# Exploring a nanobody interface with ParA

The target is the chromosome partitioning protein ParA from Alphaproteobacteria.

ParA sequence: MAVISVCSTKGGVGKTTLVICLADAYARQGGSVAIIDADPNGHVVTWRERAGEGGQVDVIGGVTQANILDRISEAAARYSIVFVDLEGAASQAVTYAIAESDLVLIPSKVSGMDLQEVFRTYEVVQRAEKMLKRRIPARVVLTQMSPLQSRVAAHARAEIQTASIPVLQTEVIQRAAYQALHFTGLSPSAPDGDAKAAREVGATLEELLAVLAEQQQAA

Starting nanobody, numbered sequentially along the chain: QVQLVESGGGLVQAGGSLRLSCAASGFTSLLYIIGWYRQAPGKQRELVAAILSYGITKYADFVEGRFTISRGNAKNTVYLQMNSLSVEDTAVYYCATNDLLPLSPNYRYWGQGTQVTVSS

Predicted structure:
């Protein structure tokens, strides 16, 4: 059983798209998974409705600050992985979700303003660790990458690592397949999906699972 | 049933190199991790290096660039190339694997181990 909170304070980093893709990839491998849609915009709920009979990802909507702890607890009892899709870094709902998490995933682009949001989100995780007196692993994933920005990406990685914030080796490339998901409901991991996007998502999922497995050995 | 067979251990002078091999078979999952662990006398087993099915690698801090984990091309064989060996690397080296699906691994499969001894 694992709870993964996915947090960003800045829109346009592909957070919701990534959550959907990871959850769908896990489900298609036979894993039991749910997404708690705690973003007020309800984009995951909308995706579930458009996808129809595709995939076996359950989506839990109607999530508020008042009910999020109960919804996480209920989902964690039923699913092997629970993703919590969060908007913002400082709301009480974000703090509650982080406190219940086995891993916090922080999607980010590579601009200086994007990195500042990573640092702010990581501070929220650190405050929760201090309050609860337990480790809450966090990982940055670089998203919306371009092959033409390798020097900028290397600089961003160096800045994140200098701040002692772990970053995944996998990166998510900017691709039309990710944008189309919100119109078609088609995930890259579907049989007719984009093979390159599916490979990126699969590799990212595998890296996250490996982090979680390490935490269970440490416990 | 998953089976792991290590080979390539032995006695080597400090500064020398060894290449360990792990032949792995019997996986039922597409998502798995294969790693090398070591245990020196009186110490706990510790990770040396790991490789994921998508090719992502991880190394313990003490490796300091001296070791490389890799996979054989069409084979379920994982190698550990160990260079610049020192006496502190003396241990029994184990190949180990785990399925990453289901997420909560209830077991890890281990080989019998291969002894690496580094003399000064």
């Amino acid at each position: 059983m694992a709870v993964i909170s996915v947090c960003s304070t800045k829109g346009g980093v592909g957070k919701t798209t990534l959550v959907i893709c990871l959850a769908d990839a896990y489900a298609r491998q036979g894993g039991s998974v749910a997404i708690i849609d705690a973003d007020p915009n309800g984009h995951v709920v909308t995706w579930r409705e458009r996808a129809g009979e595709g995939g076996q990802v359950d989506v839990i909507g109607g999530v508020t600050q008042a009910n999020i702890l109960d919804r996480i607890s209920e989902a964690a009892a039923r699913y092997s992985i629970v993703f919590v899709d969060l908007e913002g870094a400082a709301s009480q709902a974000v703090t509650y979700a982080i406190a219940e998490s086995d891993l916090v995933l922080i999607p980010s682009k590579v601009s200086g303003m994007d990195l500042q949001e990573v640092f702010r989100t990581y501070e929220v995780v650190q405050r929760a660790e201090k309050m609860l007196k337990r480790r809450i692993p966090a990982r940055v994933v670089l998203t919306q990458m371009s092959p033409l920005q390798s020097r900028v990406a290397a600089h961003a990685r160096a800045e994140i690592q200098t701040a002692s914030i772990p970053v995944l080796q996998t990166e998510v490339i900017q691709r039309a397949a990710y944008q189309a998901l919100h119109f078609t409901g088609l995930s890259p991991s579907a049989p007719d999906g984009d093979a390159k996007a599916a490979r990126e998502v699969g590799a990212t999922l595998e890296e996250l699972l490996a982090v979680l497995a390490e935490q269970q050995q440490a416990a | 049933q998953v089976q792991l067979v290590e080979s390539g251990g032995g006695l080597v002078q400090a500064g020398g190199s060894l290449r360990l091999s792990c032949a792995a078979s019997g996986f039922t999952s597409l998502l798995y991790i294969i790693g090398w662990y070591r245990q020196a006398p009186g110490k706990q087993r510790e990770l040396v290096a790991a490789i994921l099915s998508y090719g992502i690698t991880k190394y313990a801090d003490f490796v300091e660039g001296r070791f490389t984990i890799s996979r054989g091309n069409a084979k379920n064989t994982v190698y550990l190339q160990m260079n610049s060996l020192s006496v502190e690397d003396t241990a029994v080296y184990y190949c180990a694997t785990n399925d990453l699906l289901p997420l909560s691994p209830n077991y890890r499969y281990w080989g019998q181990g291969t002894q690496v001894t580094v003399s000064s």

All structures and binding effects described here are computed predictions, not measurements.

## 1. What does L30I do in CDR1?

The nanobody's L30 only grazes ParA's Q29. Swapping it for isoleucine is predicted to be neutral, so the starting sequence remains the working design. I30 rests more fully against Q29, and the binder's Y107 meets target Q217, without any evident benefit.

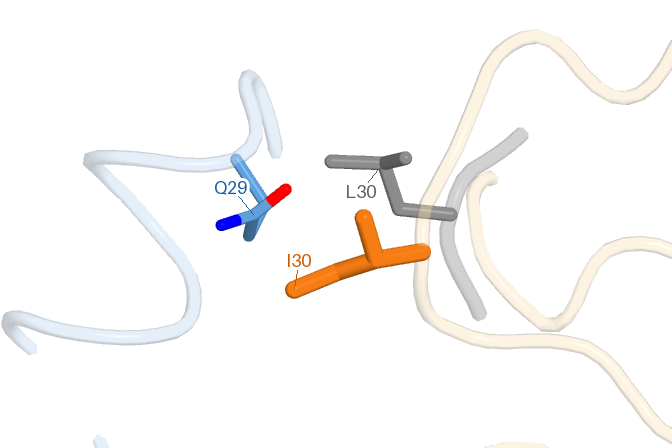
L30I beside ParA's Q29, with the old side chain in gray, the new one in orange and the target in blue. In every panel, a dashed line is a polar contact in that particular model; only those that persist from model to model count as bonds in the text.

## 2. How do Y54N/L103F fare together?

In CDR2, Y54 lies against ParA's R199, G202, A203 and E206, with a backbone hydrogen bond to E206. In CDR3, L103 touches target L209 and L212. The mutant ranks far worse and cannot be placed reliably on ParA. Losing a broad ring at 54 or adding bulk at 103 could each be responsible.

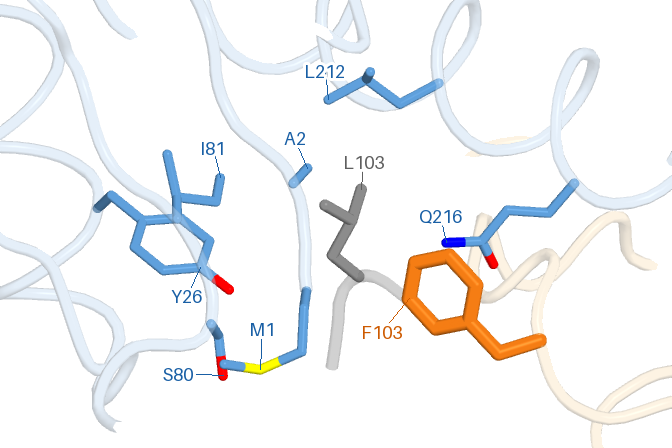
L103F laid onto the earlier pose, among target residues including M1, A2, I81 and L212.

## 3. What happens with L31F?

The binder's L31 sits in CDR1 between ParA's Q29 and E206. With phenylalanine here, predicted affinity is higher, and the change joins the working design. F31 keeps both partners and adds target G202, L205 and L209, while its neighbor L30 gains packing and a backbone hydrogen bond with Q29. The larger ring probably covers helix surface that leucine leaves open.

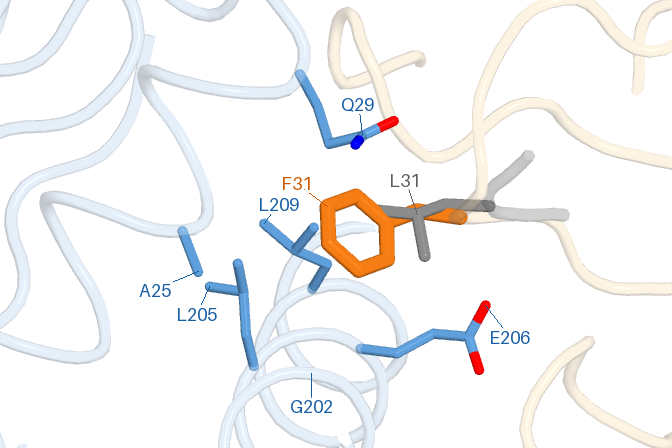
L31F with ParA's Q29, G202, L205, E206 and L209.

## 4. Where does F31I/Y54F rank?

The binder's F31 and Y54 share target G202 and E206 on the same helix. Changing both gives a much poorer predicted binder, with no dependable model of the complex. The ring at 31 and the hydroxyl at 54 disappear together, so their costs cannot be separated.

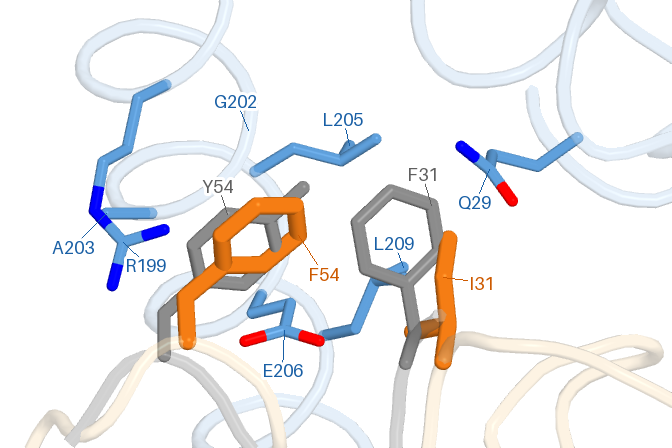
F31I/Y54F near target residues including Q29, R199, G202 and E206.

## 5. What is the effect of L52H?

L52, in CDR2, leans on ParA's E206, E207 and A210. Histidine is predicted to be strongly deleterious, and the mutant's position on the target is uncertain. Despite the acids nearby, this spot may need a nonpolar group against the alanine and the carbon stems of the glutamates.

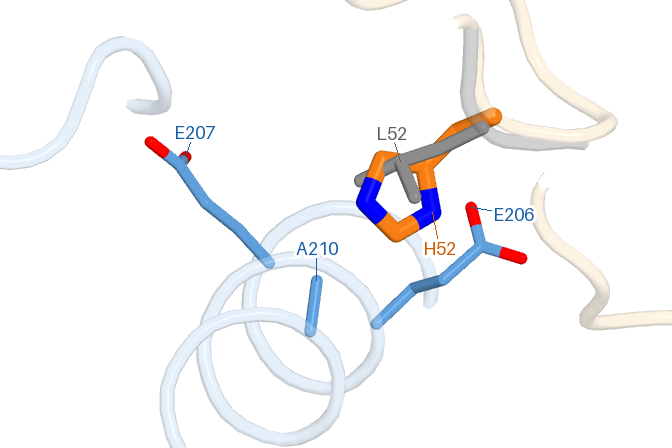
L52H superimposed on the earlier pose, with ParA's E206, E207 and A210.

## 6. How does Y54K compare?

This change puts a flexible, positive side chain in place of the ring spanning target R199, G202, A203 and E206. Predicted affinity is far lower, and no convincing binding arrangement emerges. Glycine and alanine leave a flat patch that plausibly suits tyrosine, and lysine may also be repelled by R199.

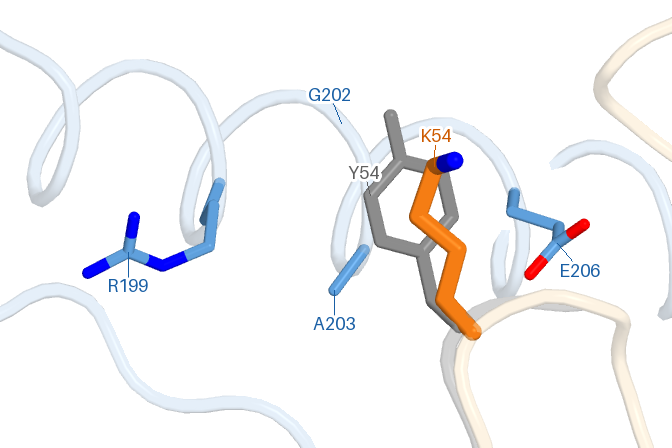
Y54K facing ParA's R199, G202, A203 and E206.

## 7. Does the hydroxyl of F31Y matter?

F31 contacts ParA's Q29, G202, L205, E206 and L209. The tyrosine mutant ranks about the same, so F31 stays. Y31 reaches the same residues, suggesting that the ring does the work and the hydroxyl is merely tolerated.

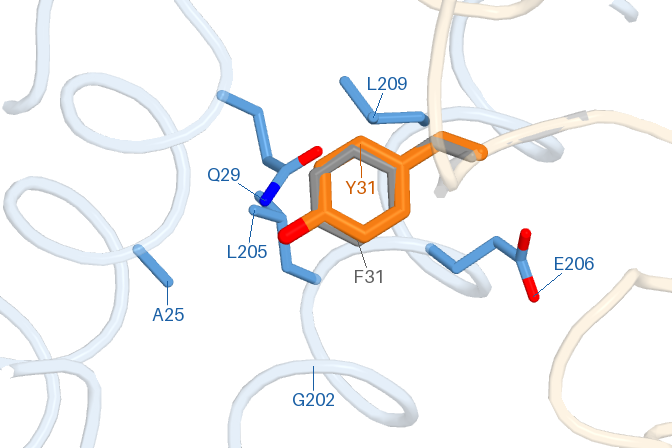
F31Y with target Q29, G202, L205, E206 and L209.

## 8. What does N106S/Y107F do in CDR3?

N106 just brushes ParA's Q217, and Y107 has no lasting contact with the target. The pair is predicted to be beneficial, and both changes are carried forward.

S106 packs against target A213, and their backbones share a hydrogen bond. It also hydrogen bonds to the backbone of target E214 and, through its own backbone, to Q217. F107 adds packing and another backbone bond to Q217. The loop appears to settle against the end of the helix, though this mutant cannot apportion the credit.

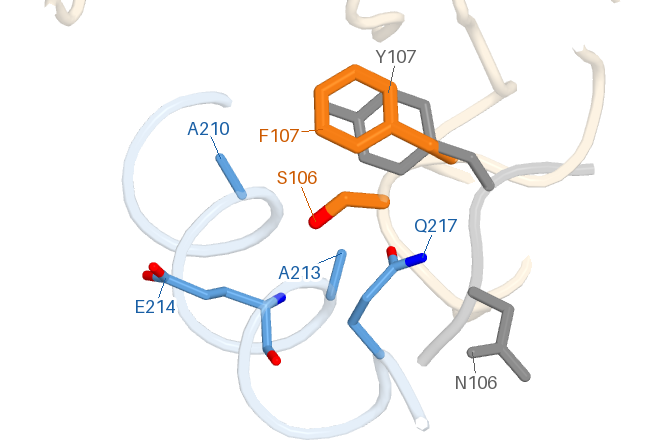
N106S/Y107F by ParA's A210, A213, E214 and Q217, with the old binder laid onto the new pose.

## 9. How does S106T affect the design?

S106 holds hydrogen bonds to ParA's A213, E214 and Q217, and threonine keeps its hydroxyl while adding a methyl group. This mutant ranks worse. T106 makes no consistent contact with the target, perhaps because branching next to the backbone prevents serine's close approach.

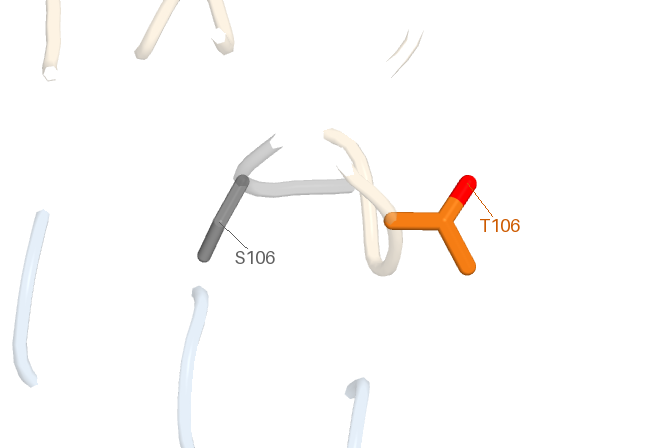
S106T with the old binder laid onto the new pose and no target residue near enough to draw.

## 10. What comes of L101K/S106F?

In the working design, CDR3's L101 touches ParA's Y26, Q29 and G31, while S106 bonds to the helix end. Predicted affinity is lower with these changes. K101 loses hold of the target. F106 lies on target A210, A213, E214 and Q217, but keeps only the hydrogen bond to Q217.

The binder's Y54, L100 and P102 gain contacts, and L30 loses its bond to target Q29. The added contacts apparently fail to offset the losses, though either change could be at fault.

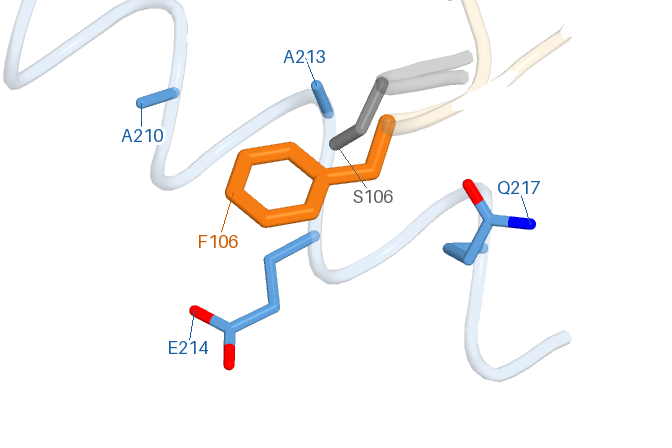
S106F against ParA's A210, A213, E214 and Q217.

## 11. How does F107R fare?

F107 rests on ParA's Q217 and hydrogen bonds to it through the backbone. Arginine makes a far poorer predicted binder. R107 has no stable partner on the target, and although the binder's R108 now bonds to Q217, L30 loses its bond to target Q29. The phenyl ring may be what seats this part of the loop.

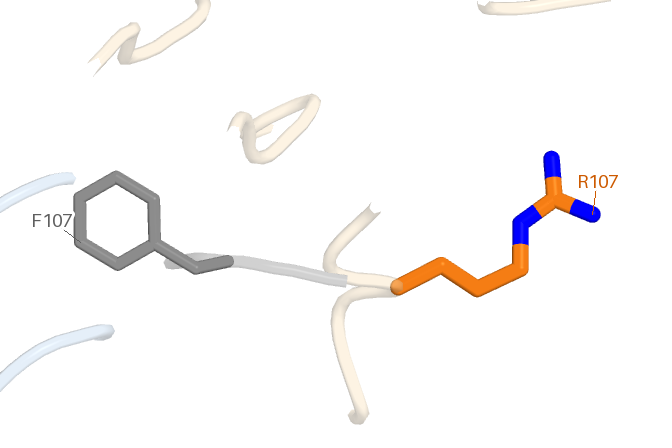
F107R with the old binder overlaid on the new pose and no target residue within drawing range.

## 12. What follows from L103S/F107N?

L103 now nestles among ParA's M1, A2, I81 and L212, and F107 lies on target Q217. Making both polar is predicted to be highly deleterious. S103 only skims target Y26, G30, G31 and S80, and N107 disengages, while the binder's P102 picks up target Y26, I81 and L209. Lost nonpolar packing is a likely cause, at either position or both.

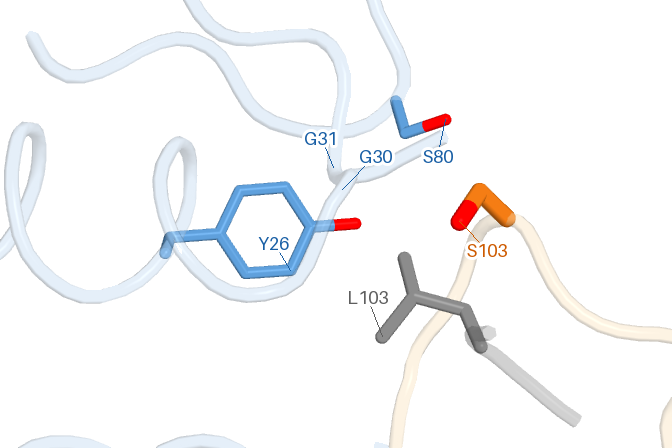
L103S near ParA's Y26, G30, G31 and S80, with the old binder laid onto the new pose.

## 13. What about F107S on its own?

Here a small polar side chain replaces the ring that covers ParA's Q217. The result ranks far worse. S107 has no steady contact, and the binder's R108 again bonds to Q217. Since long and short polar residues both fare badly, the ring itself seems to matter.

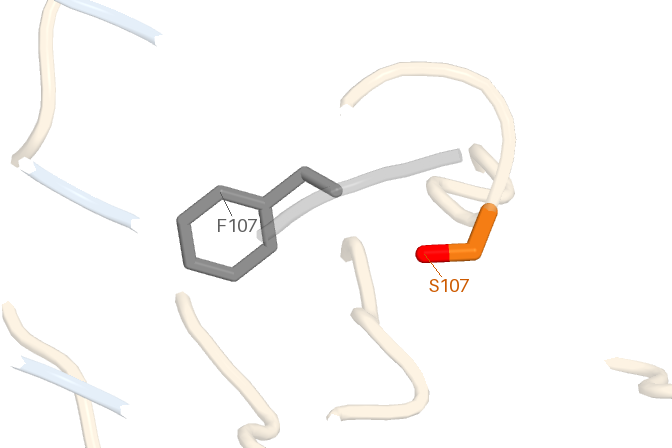
F107S with the old binder superimposed on the new pose and no target residue close enough to show.

## 14. Where does L103V land?

Valine is a shorter nonpolar alternative to the leucine that reaches ParA's M1, A2, I81 and L212. It lowers predicted affinity. V103 touches target L209, L212 and A213 on the helix, and is probably too short to reach M1, A2 and I81.

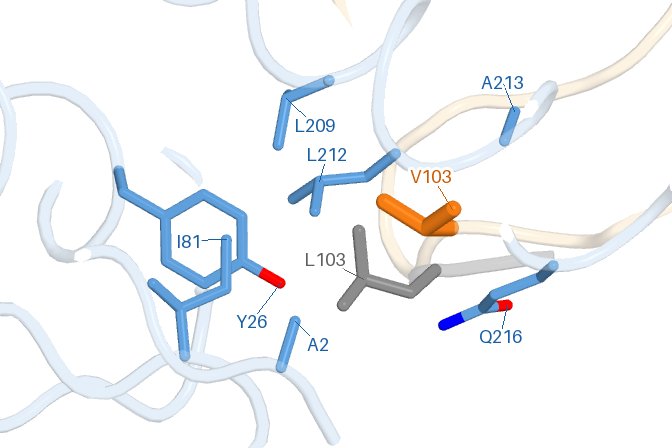
L103V among target residues including A2, I81, L209, L212 and A213.

## 15. What is the result of I56V/S106D?

I56, in CDR2, sits on ParA's loop residues Q169 and T170, while S106 bonds to target A213, E214 and Q217. The mutant is a poorer predicted binder. V56 keeps Q169 and trades T170 for target E207, and D106 retains only a faint touch on Q217. Aspartate may be repelled by E214 and the helix's partially negative end, but the valine could contribute too.

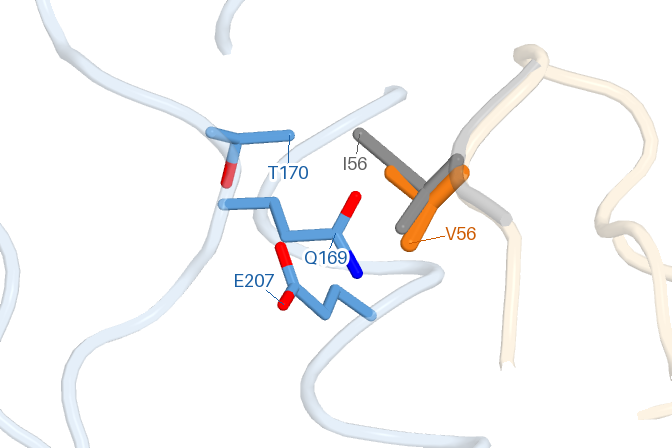
I56V with ParA's Q169, T170 and E207.

## 16. What does F31L do in this background?

This change restores the starting residue where F31 meets ParA's Q29, G202, L205, E206 and L209. Predicted affinity is much lower. L31 no longer reaches G202 or L209, and the binder's L30 loses its bond to Q29, which supports the idea that this patch favors a broad aromatic ring.

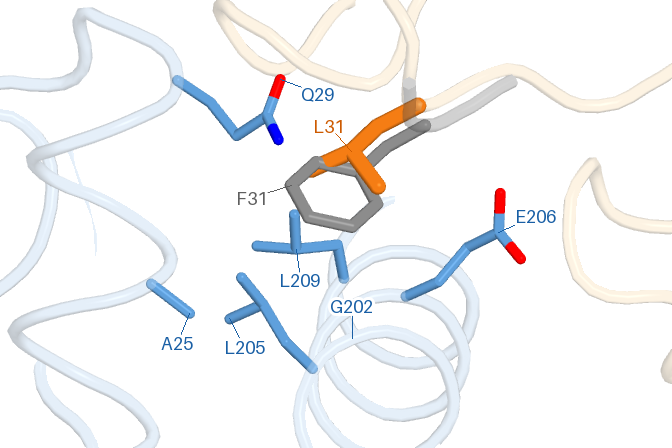
F31L beside target Q29, G202, L205, E206 and L209.

## 17. How does L30I behave next to F31?

In the working design, L30 has both packing and a backbone hydrogen bond with ParA's Q29. This time isoleucine ranks better, and it is adopted. I30 keeps the packing but lacks the bond, so the contacts do not explain the gain. A change predicted to be neutral in one background can matter in another.

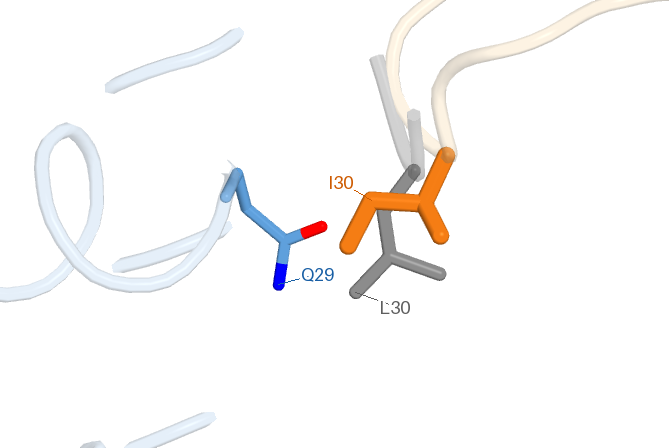
L30I next to ParA's Q29.

## 18. What difference does L103M make?

Methionine offers similar bulk to the leucine lodged against ParA's M1, A2, I81 and L212. The change is predicted to be strongly deleterious. M103 touches target I81, L209 and L212 but misses M1 and A2, and the binder's S106 loses its contacts with target A213 and E214. Leucine's particular shape may help position the rest of the loop.

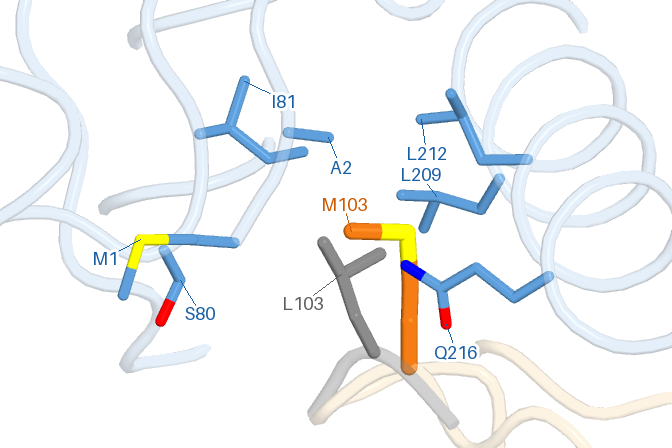
L103M among target residues including M1, A2, I81, L209 and L212.

## What ParA wants from a binder

The best design of the series carries L30I/L31F/N106S/Y107F. It ranks far better than the start, and its interface is modelled with confidence.

Its sequence: QVQLVESGGGLVQAGGSLRLSCAASGFTSIFYIIGWYRQAPGKQRELVAAILSYGITKYADFVEGRFTISRGNAKNTVYLQMNSLSVEDTAVYYCATNDLLPLSPSFRYWGQGTQVTVSS

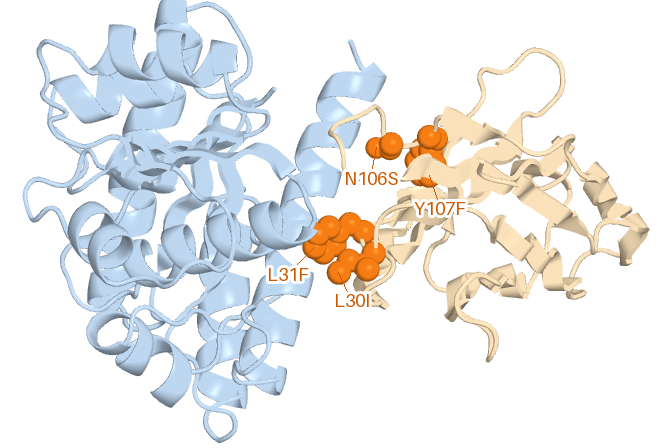
The whole complex, with ParA in pale blue, the nanobody in pale orange and side chains that differ from the start as orange spheres.

The predictions favor a binder that follows ParA's C-terminal helix from R199 to Q217. In CDR1, that means an aromatic ring at 31, either phenylalanine or tyrosine, with isoleucine at 30 in the final background. In CDR2, they favor nonpolar L52 and tyrosine at 54. Target E206 is a hydrogen bonding hub for the binder's Y32, S53 and Y54, and the binder's K58 forms a salt bridge with target E214, although positions 32, 53 and 58 are not varied here.

In CDR3, the preference is for leucine at 103, a small hydrogen bonding serine at 106 and phenylalanine at 107, with L100 and L101 supplying further nonpolar contact.

The predictions argue against putting charged or small polar residues in place of the rings at 54 and 107, histidine at 52, or an aliphatic side chain at 31. Even conservative swaps deserve caution in CDR3, where L103V and S106T lower predicted affinity and L103M lowers it sharply.